The target is glycine cleavage system H protein.

Target sequence: MKKYTKTHEWIDTDSGLVGITNHAQEELGDIVYVDLPEVGKEVKKGEVLLSIESVKAASDIYAPVSGKIVEVNSELDASPELVNEDAEGKGWLVKIEISNSDELNELLTEEEYKNFLESEGA

Starting binder sequence: SPLPRPFSLEMRYRAAYWLRRSAALRALFKEFVRAQRAAREDERGDPALVRRVEDLARRVEALVRRLEQ

Structure prediction before any mutation:
Amino acid sequence: MKKYTKTHEWIDTDSGLVGITNHAQEELGDIVYVDLPEVGKEVKKGEVLLSIESVKAASDIYAPVSGKIVEVNSELDASPELVNEDAEGKGWLVKIEISNSDELNELLTEEEYKNFLESEGA
Amino acid sequence: SPLPRPFSLEMRYRAAYWLRRSAALRALFKEFVRAQRAAREDERGDPALVRRVEDLARRVEALVRRLEQ
Repeated sequence: MKKYTKTHEWIDTDSGLVGITNHAQEELGDIVYVDLPEVGKEVKKGEVLLSIESVKAASDIYAPVSGKIVEVNSELDASPELVNEDAEGKGWLVKIEISNSDELNELLTEEEYKNFLESEGA
Repeated sequence: SPLPRPFSLEMRYRAAYWLRRSAALRALFKEFVRAQRAAREDERGDPALVRRVEDLARRVEALVRRLEQ
């Protein structure tokens, strides 16, 4: 199941895959480059995980939970548009080995995230 | 808020084309993106960080133009 941040990241709690939401890719526009981190990097929740460059903007992507990056989606080197085409599936960014599963309880469910988007309106 | 971009919209689309096709451009662009972050996060405003961003931006543009020839 997916959990969400208020900064528009998702994590699949079963697989540890992390990406950005469809809402986020719509706001960014055409993605031209994903600065994938090195495998083995350790991050804390809320720390910058990587950055994405679009034709409109650069955006920092934040770690939804603390953990270790065990895989990166290397297809994004040649095909960054996968993030636009399937942000919540084929456009995944990294896989995290979660070090503190209690942090998942701090994240939004899908319904809470949808309600959050409606309340922000902006 | 995002930092101002040093590339024109046209150059960004041209770079996007070659980023998918050139490992050399990807490596250089990675240096540029990371330098830009370092400059943005430096509260002291070190001018050496700004100069590195500008140098990397020029090198990205030059490599794009070379790839197009």

None of these binders was made or assayed, so all structures and binding effects are predictions.

## Trial 1: R40Y

R40Y, in the binder's second helix, is predicted to be tolerated. Arginine forms a salt bridge with target D60, whereas tyrosine finds no lasting partner, which suggests that this bridge is dispensable. The starting design remains the template, the best design so far and the basis for each comparison.

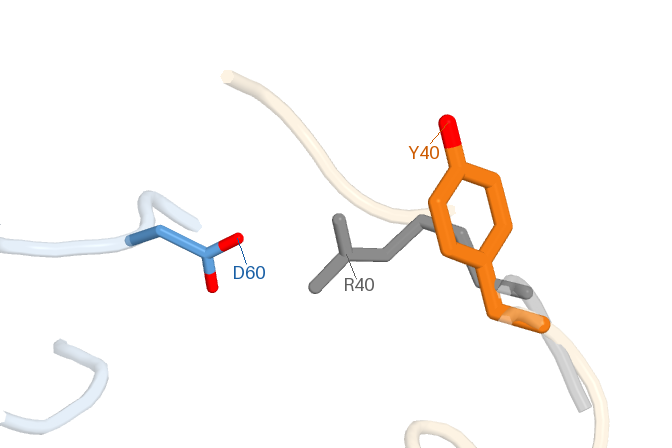
R40Y beside target D60, with the old side chain in gray, the new one in orange and the target residue in blue. Each close-up shows one of several predicted models, with close polar atoms joined by dashes; some don't hold up in repeat predictions, and the text doesn't count them.

## Trial 2: F29H

The second-helix substitution F29H is predicted to be severely damaging and is dropped. Phenylalanine rests against target Y33 and E53, but with histidine the binder cannot be placed reliably. A smaller, more polar ring probably suits the surface around Y33 poorly.

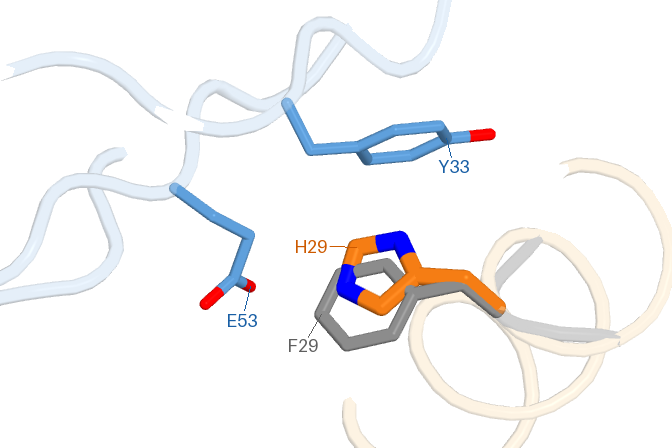
F29H laid onto the earlier design's pose, with target Y33 and E53.

## Trial 3: R34V

R34V, also in the second helix, is damaging in the prediction and is not kept. Arginine lies against target D35 and pairs with its charge. Valine has neither the reach nor the charge for this, a plausible cause, though the variant's binding geometry is uncertain.

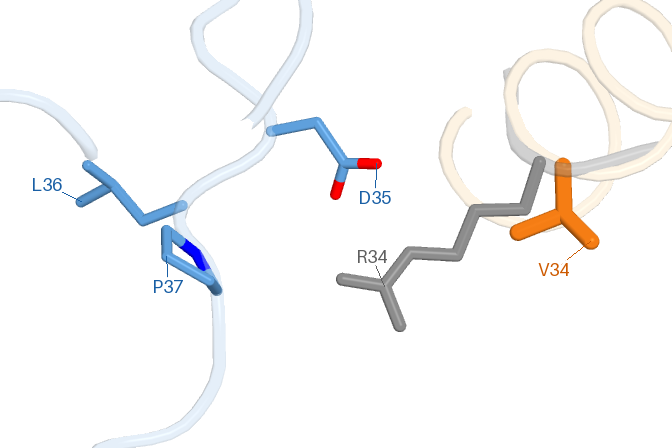
R34V with target D35, L36 and P37.

## Trial 4: Y13P

In the first helix, Y13P is predicted to be damaging, so tyrosine stays. Its ring sits against target V55, while the proline variant has no dependable placement. Proline removes both the ring and a backbone hydrogen-bond donor, so lost packing and a distorted helix could each contribute.

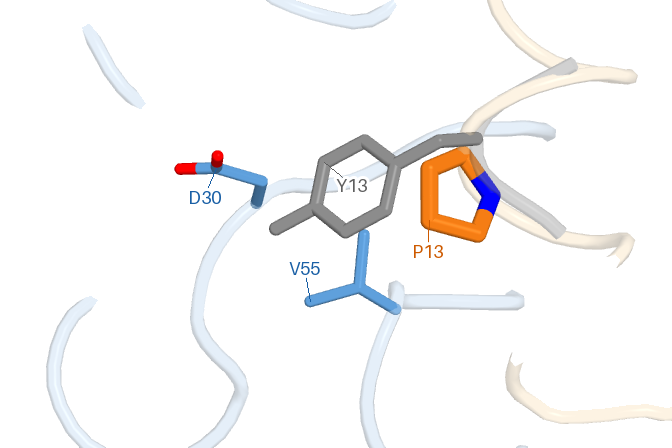
Y13P with target D30 and V55.

## Trial 5: R5Y and P6Y

Together, R5Y and P6Y in the binder's opening loop are predicted to be tolerated, leaving the template unchanged. Binder R5 forms a salt bridge with target E53, hydrogen-bonds to the backbone of S54 and A57, and leans on A57. Binder P6 has no stable contact, nor does either tyrosine, and binder R20 loses its packing against target P80. The contacts do not explain why these losses cost so little.

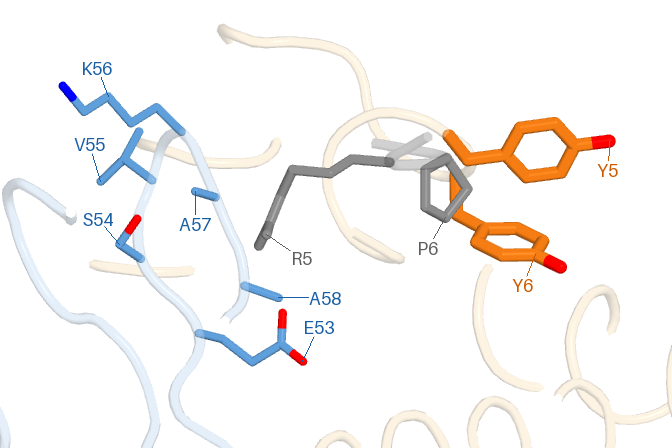
R5Y and P6Y beside the target stretch from E53 to A58.

## Trial 6: R37W

A damaging effect is predicted for R37W in the second helix, and it is set aside. Arginine pairs with target D60, whereas the tryptophan variant's position is unresolved. A bulky, neutral ring may fit this acidic site less well than a flexible, positive side chain.

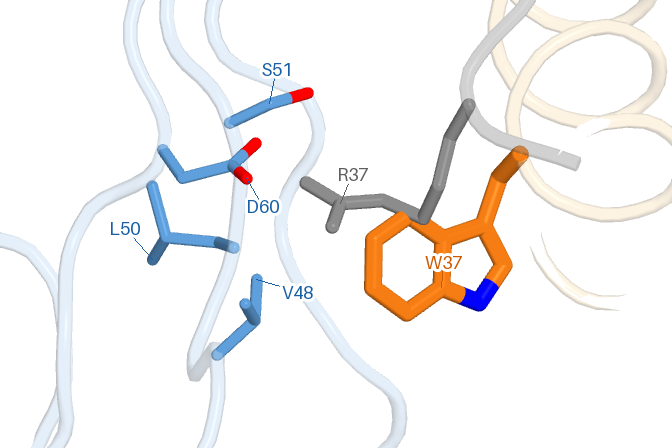
R37W with target V48, L50, S51 and D60.

## Trial 7: L19I and Q36R

L19I in the first helix and Q36R in the second are predicted to be tolerated as a pair, and neither is adopted. Leucine nestles against target V32 and Y33, while isoleucine only grazes V32. Arginine turns glutamine's faint contact with target E53 into a salt bridge. A loss and a gain may cancel, but neither substitution is tried alone.

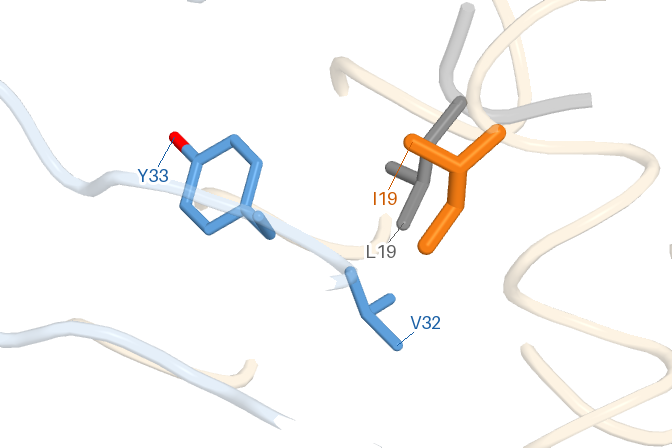
L19I with target V32 and Y33.

## Trial 8: E31Q

E31Q, in the second helix, is predicted to be advantageous and enters the template. Neither side chain holds a steady contact with the target. Nearby, binder R34 gains a salt bridge to target E38, while binder R37 loses its bridge to target D60. Removing a negative charge near an acidic surface may help indirectly.

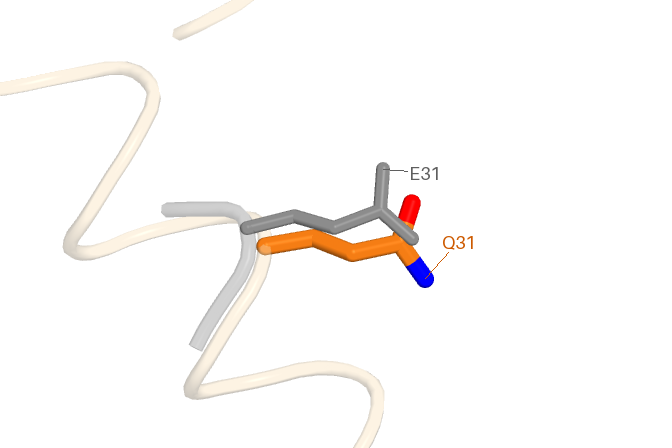
E31Q, with no target residue close enough to be drawn.

## Trial 9: L19T

The prediction for L19T in the first helix is strongly damaging, and leucine is retained. Leucine covers target V32 and Y33, whereas the threonine variant yields no trustworthy arrangement. Threonine is shorter and polar, and even isoleucine makes less contact here, so the patch appears to favor leucine's hydrophobic reach.

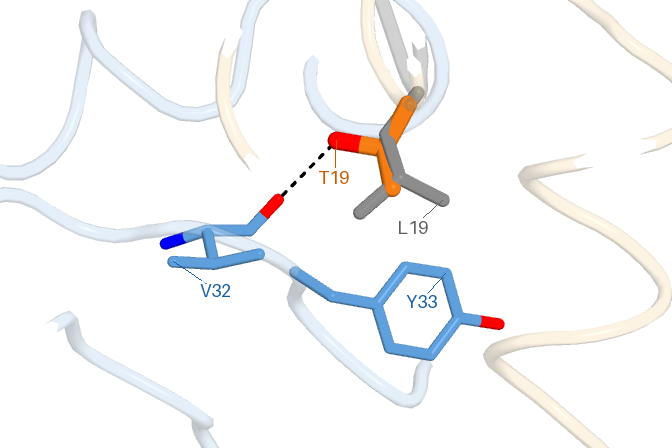
L19T with target V32 and Y33.

## Trial 10: R12Y

R12Y, in the first helix, is predicted to be highly advantageous and joins E31Q in the template. Arginine hydrogen-bonds to the backbone of target S54 and V55. Tyrosine instead hydrogen-bonds to E53 and lies against both E53 and V55, so its ring and hydroxyl seem well matched to a valine beside a carboxylate.

Packing also appears between binder L9 and target V55, binder Y13 and target D30, and binder R37 and target V48, although binder V33 parts from target E53.

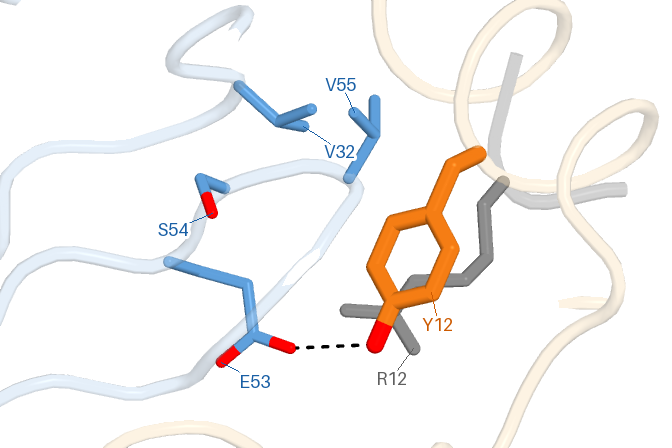
R12Y with target V32, E53, S54 and V55.

## Trial 11: Y13F

At the next position, Y13F is predicted to be severely damaging and is discarded. Phenylalanine keeps the contact with target V55 but loses tyrosine's hydrogen bond and packing with target D30. Binder L9 also leaves V55, and binder R37 loses a hydrogen bond to target S51. Since only a hydroxyl is removed, its bond to D30 probably helps seat the whole binder.

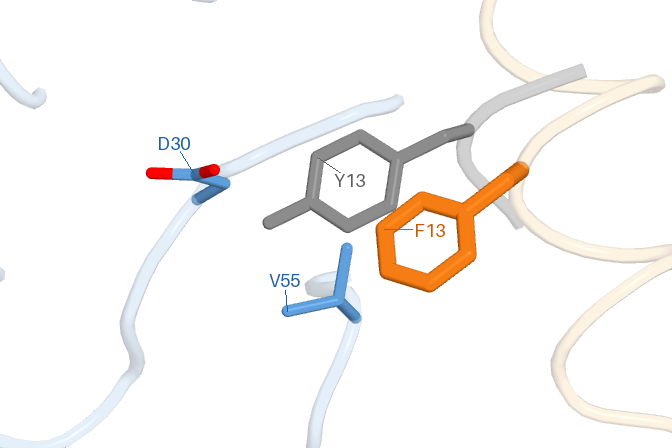
Y13F with target D30 and V55.

## Trial 12: F29M

F29M in the second helix is predicted to be tolerated, and the template stands. Phenylalanine touches target V32, Y33 and E53. Methionine keeps only Y33, while binder K30 gains a salt bridge to target D35. Read alongside F29H, this suggests that hydrophobic contact with Y33 matters more than an aromatic ring.

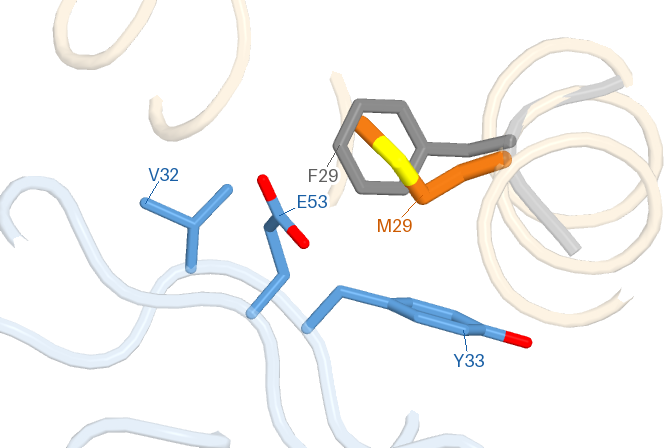
F29M with target V32, Y33 and E53.

## Trial 13: Q36F and E41W

Combining Q36F and E41W in the second helix is predicted to be damaging, so neither is kept. Phenylalanine, like glutamine, only brushes target E53 and A58. Tryptophan replaces a like-charge approach to target D60 with a hydrogen bond.

Binder R5 gains bonds to the backbone of target K56 and A57, and binder V33 regains target E53. However, binder Y12 loses its packing against E53, and binder R37 its bond to target S51. These losses may outweigh the gains, but neither substitution can be singled out.

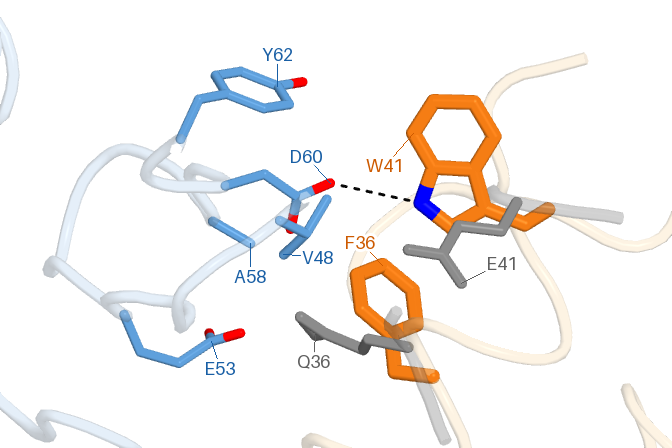
E41W and Q36F with target V48, E53, A58, D60 and Y62.

## Trial 14: S1T

At the binder's amino terminus, S1T is predicted to be tolerated and is not carried forward. Neither serine nor threonine engages the target steadily, consistent with a neutral change outside the interface.

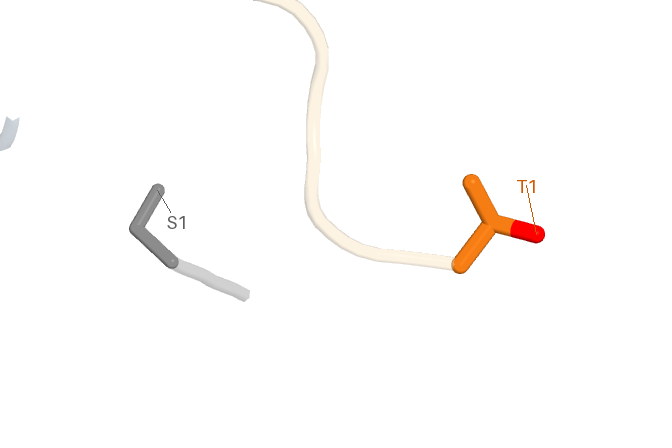
S1T with the old binder laid onto the new pose and no target residue near enough to draw.

## Trial 15: R5Y

On its own, the loop substitution R5Y is predicted to be strongly damaging, and arginine stays. Here arginine pairs with target E53, bonds to the S54 backbone and lies along K56 and A57, whereas tyrosine merely skims S54. Binder Y12, Y13 and L19 lose packing against target E53, D30 and V32, respectively, while binder R20 and V33 gain it against target A78 and E53.

Arginine may therefore support the first helix's placement in this template. The milder result in trial 5 involves both an earlier template and P6Y, and either could account for the difference.

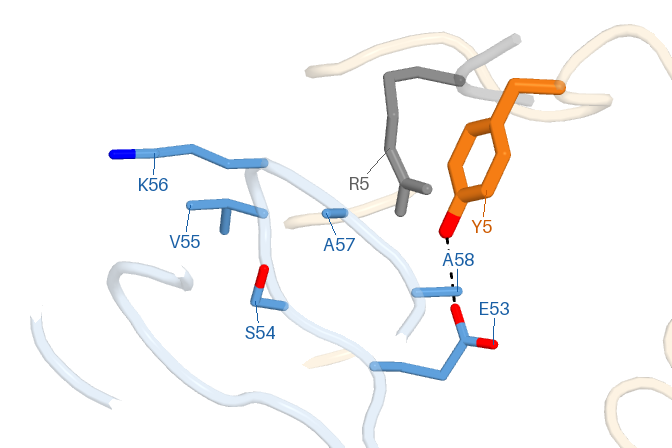
R5Y beside target residues E53 through A58.

## Trial 16: R20K and F29M

R20K in the first helix, paired with F29M in the second, is predicted to be advantageous, and both enter the template. Lysine preserves arginine's salt bridge to target E81 and adds a hydrogen bond to the backbone of target A78. Methionine again keeps only target Y33, and binder K30 again pairs with target D35. Because F29M alone is neutral on the same template, the gain probably comes from lysine, alone or in concert with methionine.

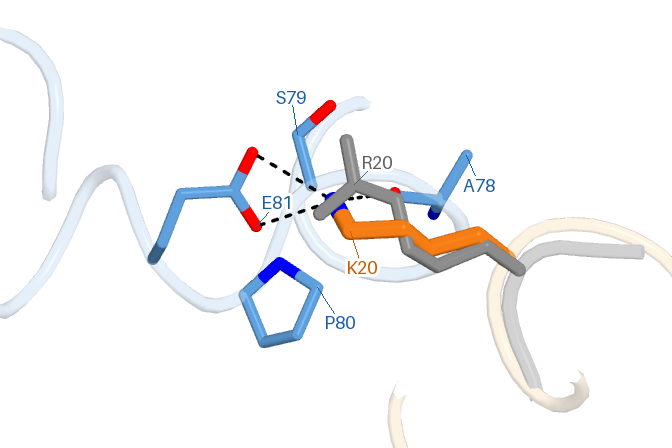
R20K with target A78, S79, P80 and E81.

## Trial 17: P6Y

P6Y in the opening loop is predicted to be damaging and is left out. Proline lightly touches target E53, while tyrosine has no persistent contact. Binder R5 loses its packing against target K56, though binder Q36 gains a hydrogen bond to E53. Proline's rigidity may help position R5 here, a role that would matter less in trial 5, where that arginine is also replaced.

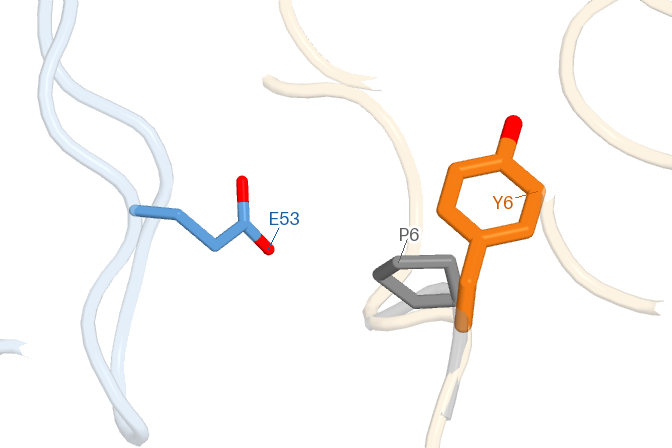
P6Y with target E53.

## The resulting design

The best design overall carries R12Y, R20K, F29M and E31Q. It is predicted to be far better than the starting binder, and its interface is modelled with confidence.

Final sequence: SPLPRPFSLEMYYRAAYWLKRSAALRALMKQFVRAQRAAREDERGDPALVRRVEDLARRVEALVRRLEQ

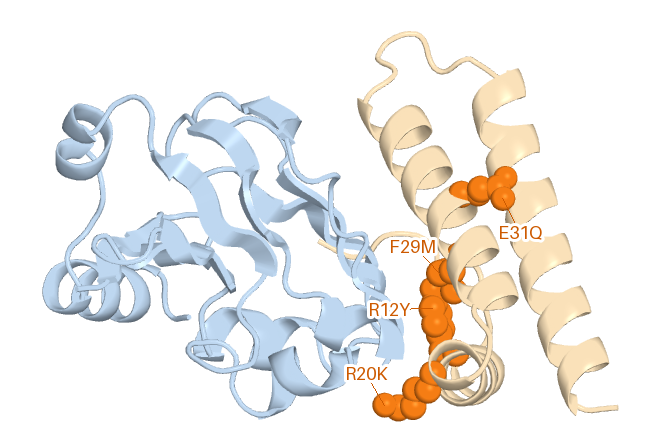
The whole final complex, with the target in pale blue, the binder in pale orange and side chains that differ from the start as orange spheres.

## What the target wants

The predictions favor hydrophobic cover over target V32, Y33 and V55, edged with hydrogen bonds. Tyrosines at binder positions 12 and 13 both contact V55 while bonding to target E53 and D30, respectively. Binder L9, A16, L19 and V33 extend the cover, and position 29 accepts methionine or phenylalanine.

Around this core, they favor flexible, positive side chains: binder K20 at target E81, binder K30 and R34 at target D35, and binder R37 near target S51 and D60. Neutral glutamine is preferred to glutamate at binder position 31, and the later templates favor keeping R5 and P6 in the loop. Binder positions 1 and 40 appear more permissive.

The predictions argue against polar replacements at binder positions 19 and 29, removing the hydroxyl of Y13 or putting proline there, and trading R34 or R37 for hydrophobic residues. They also disfavor adding bulky aromatics at positions 36 and 41 together.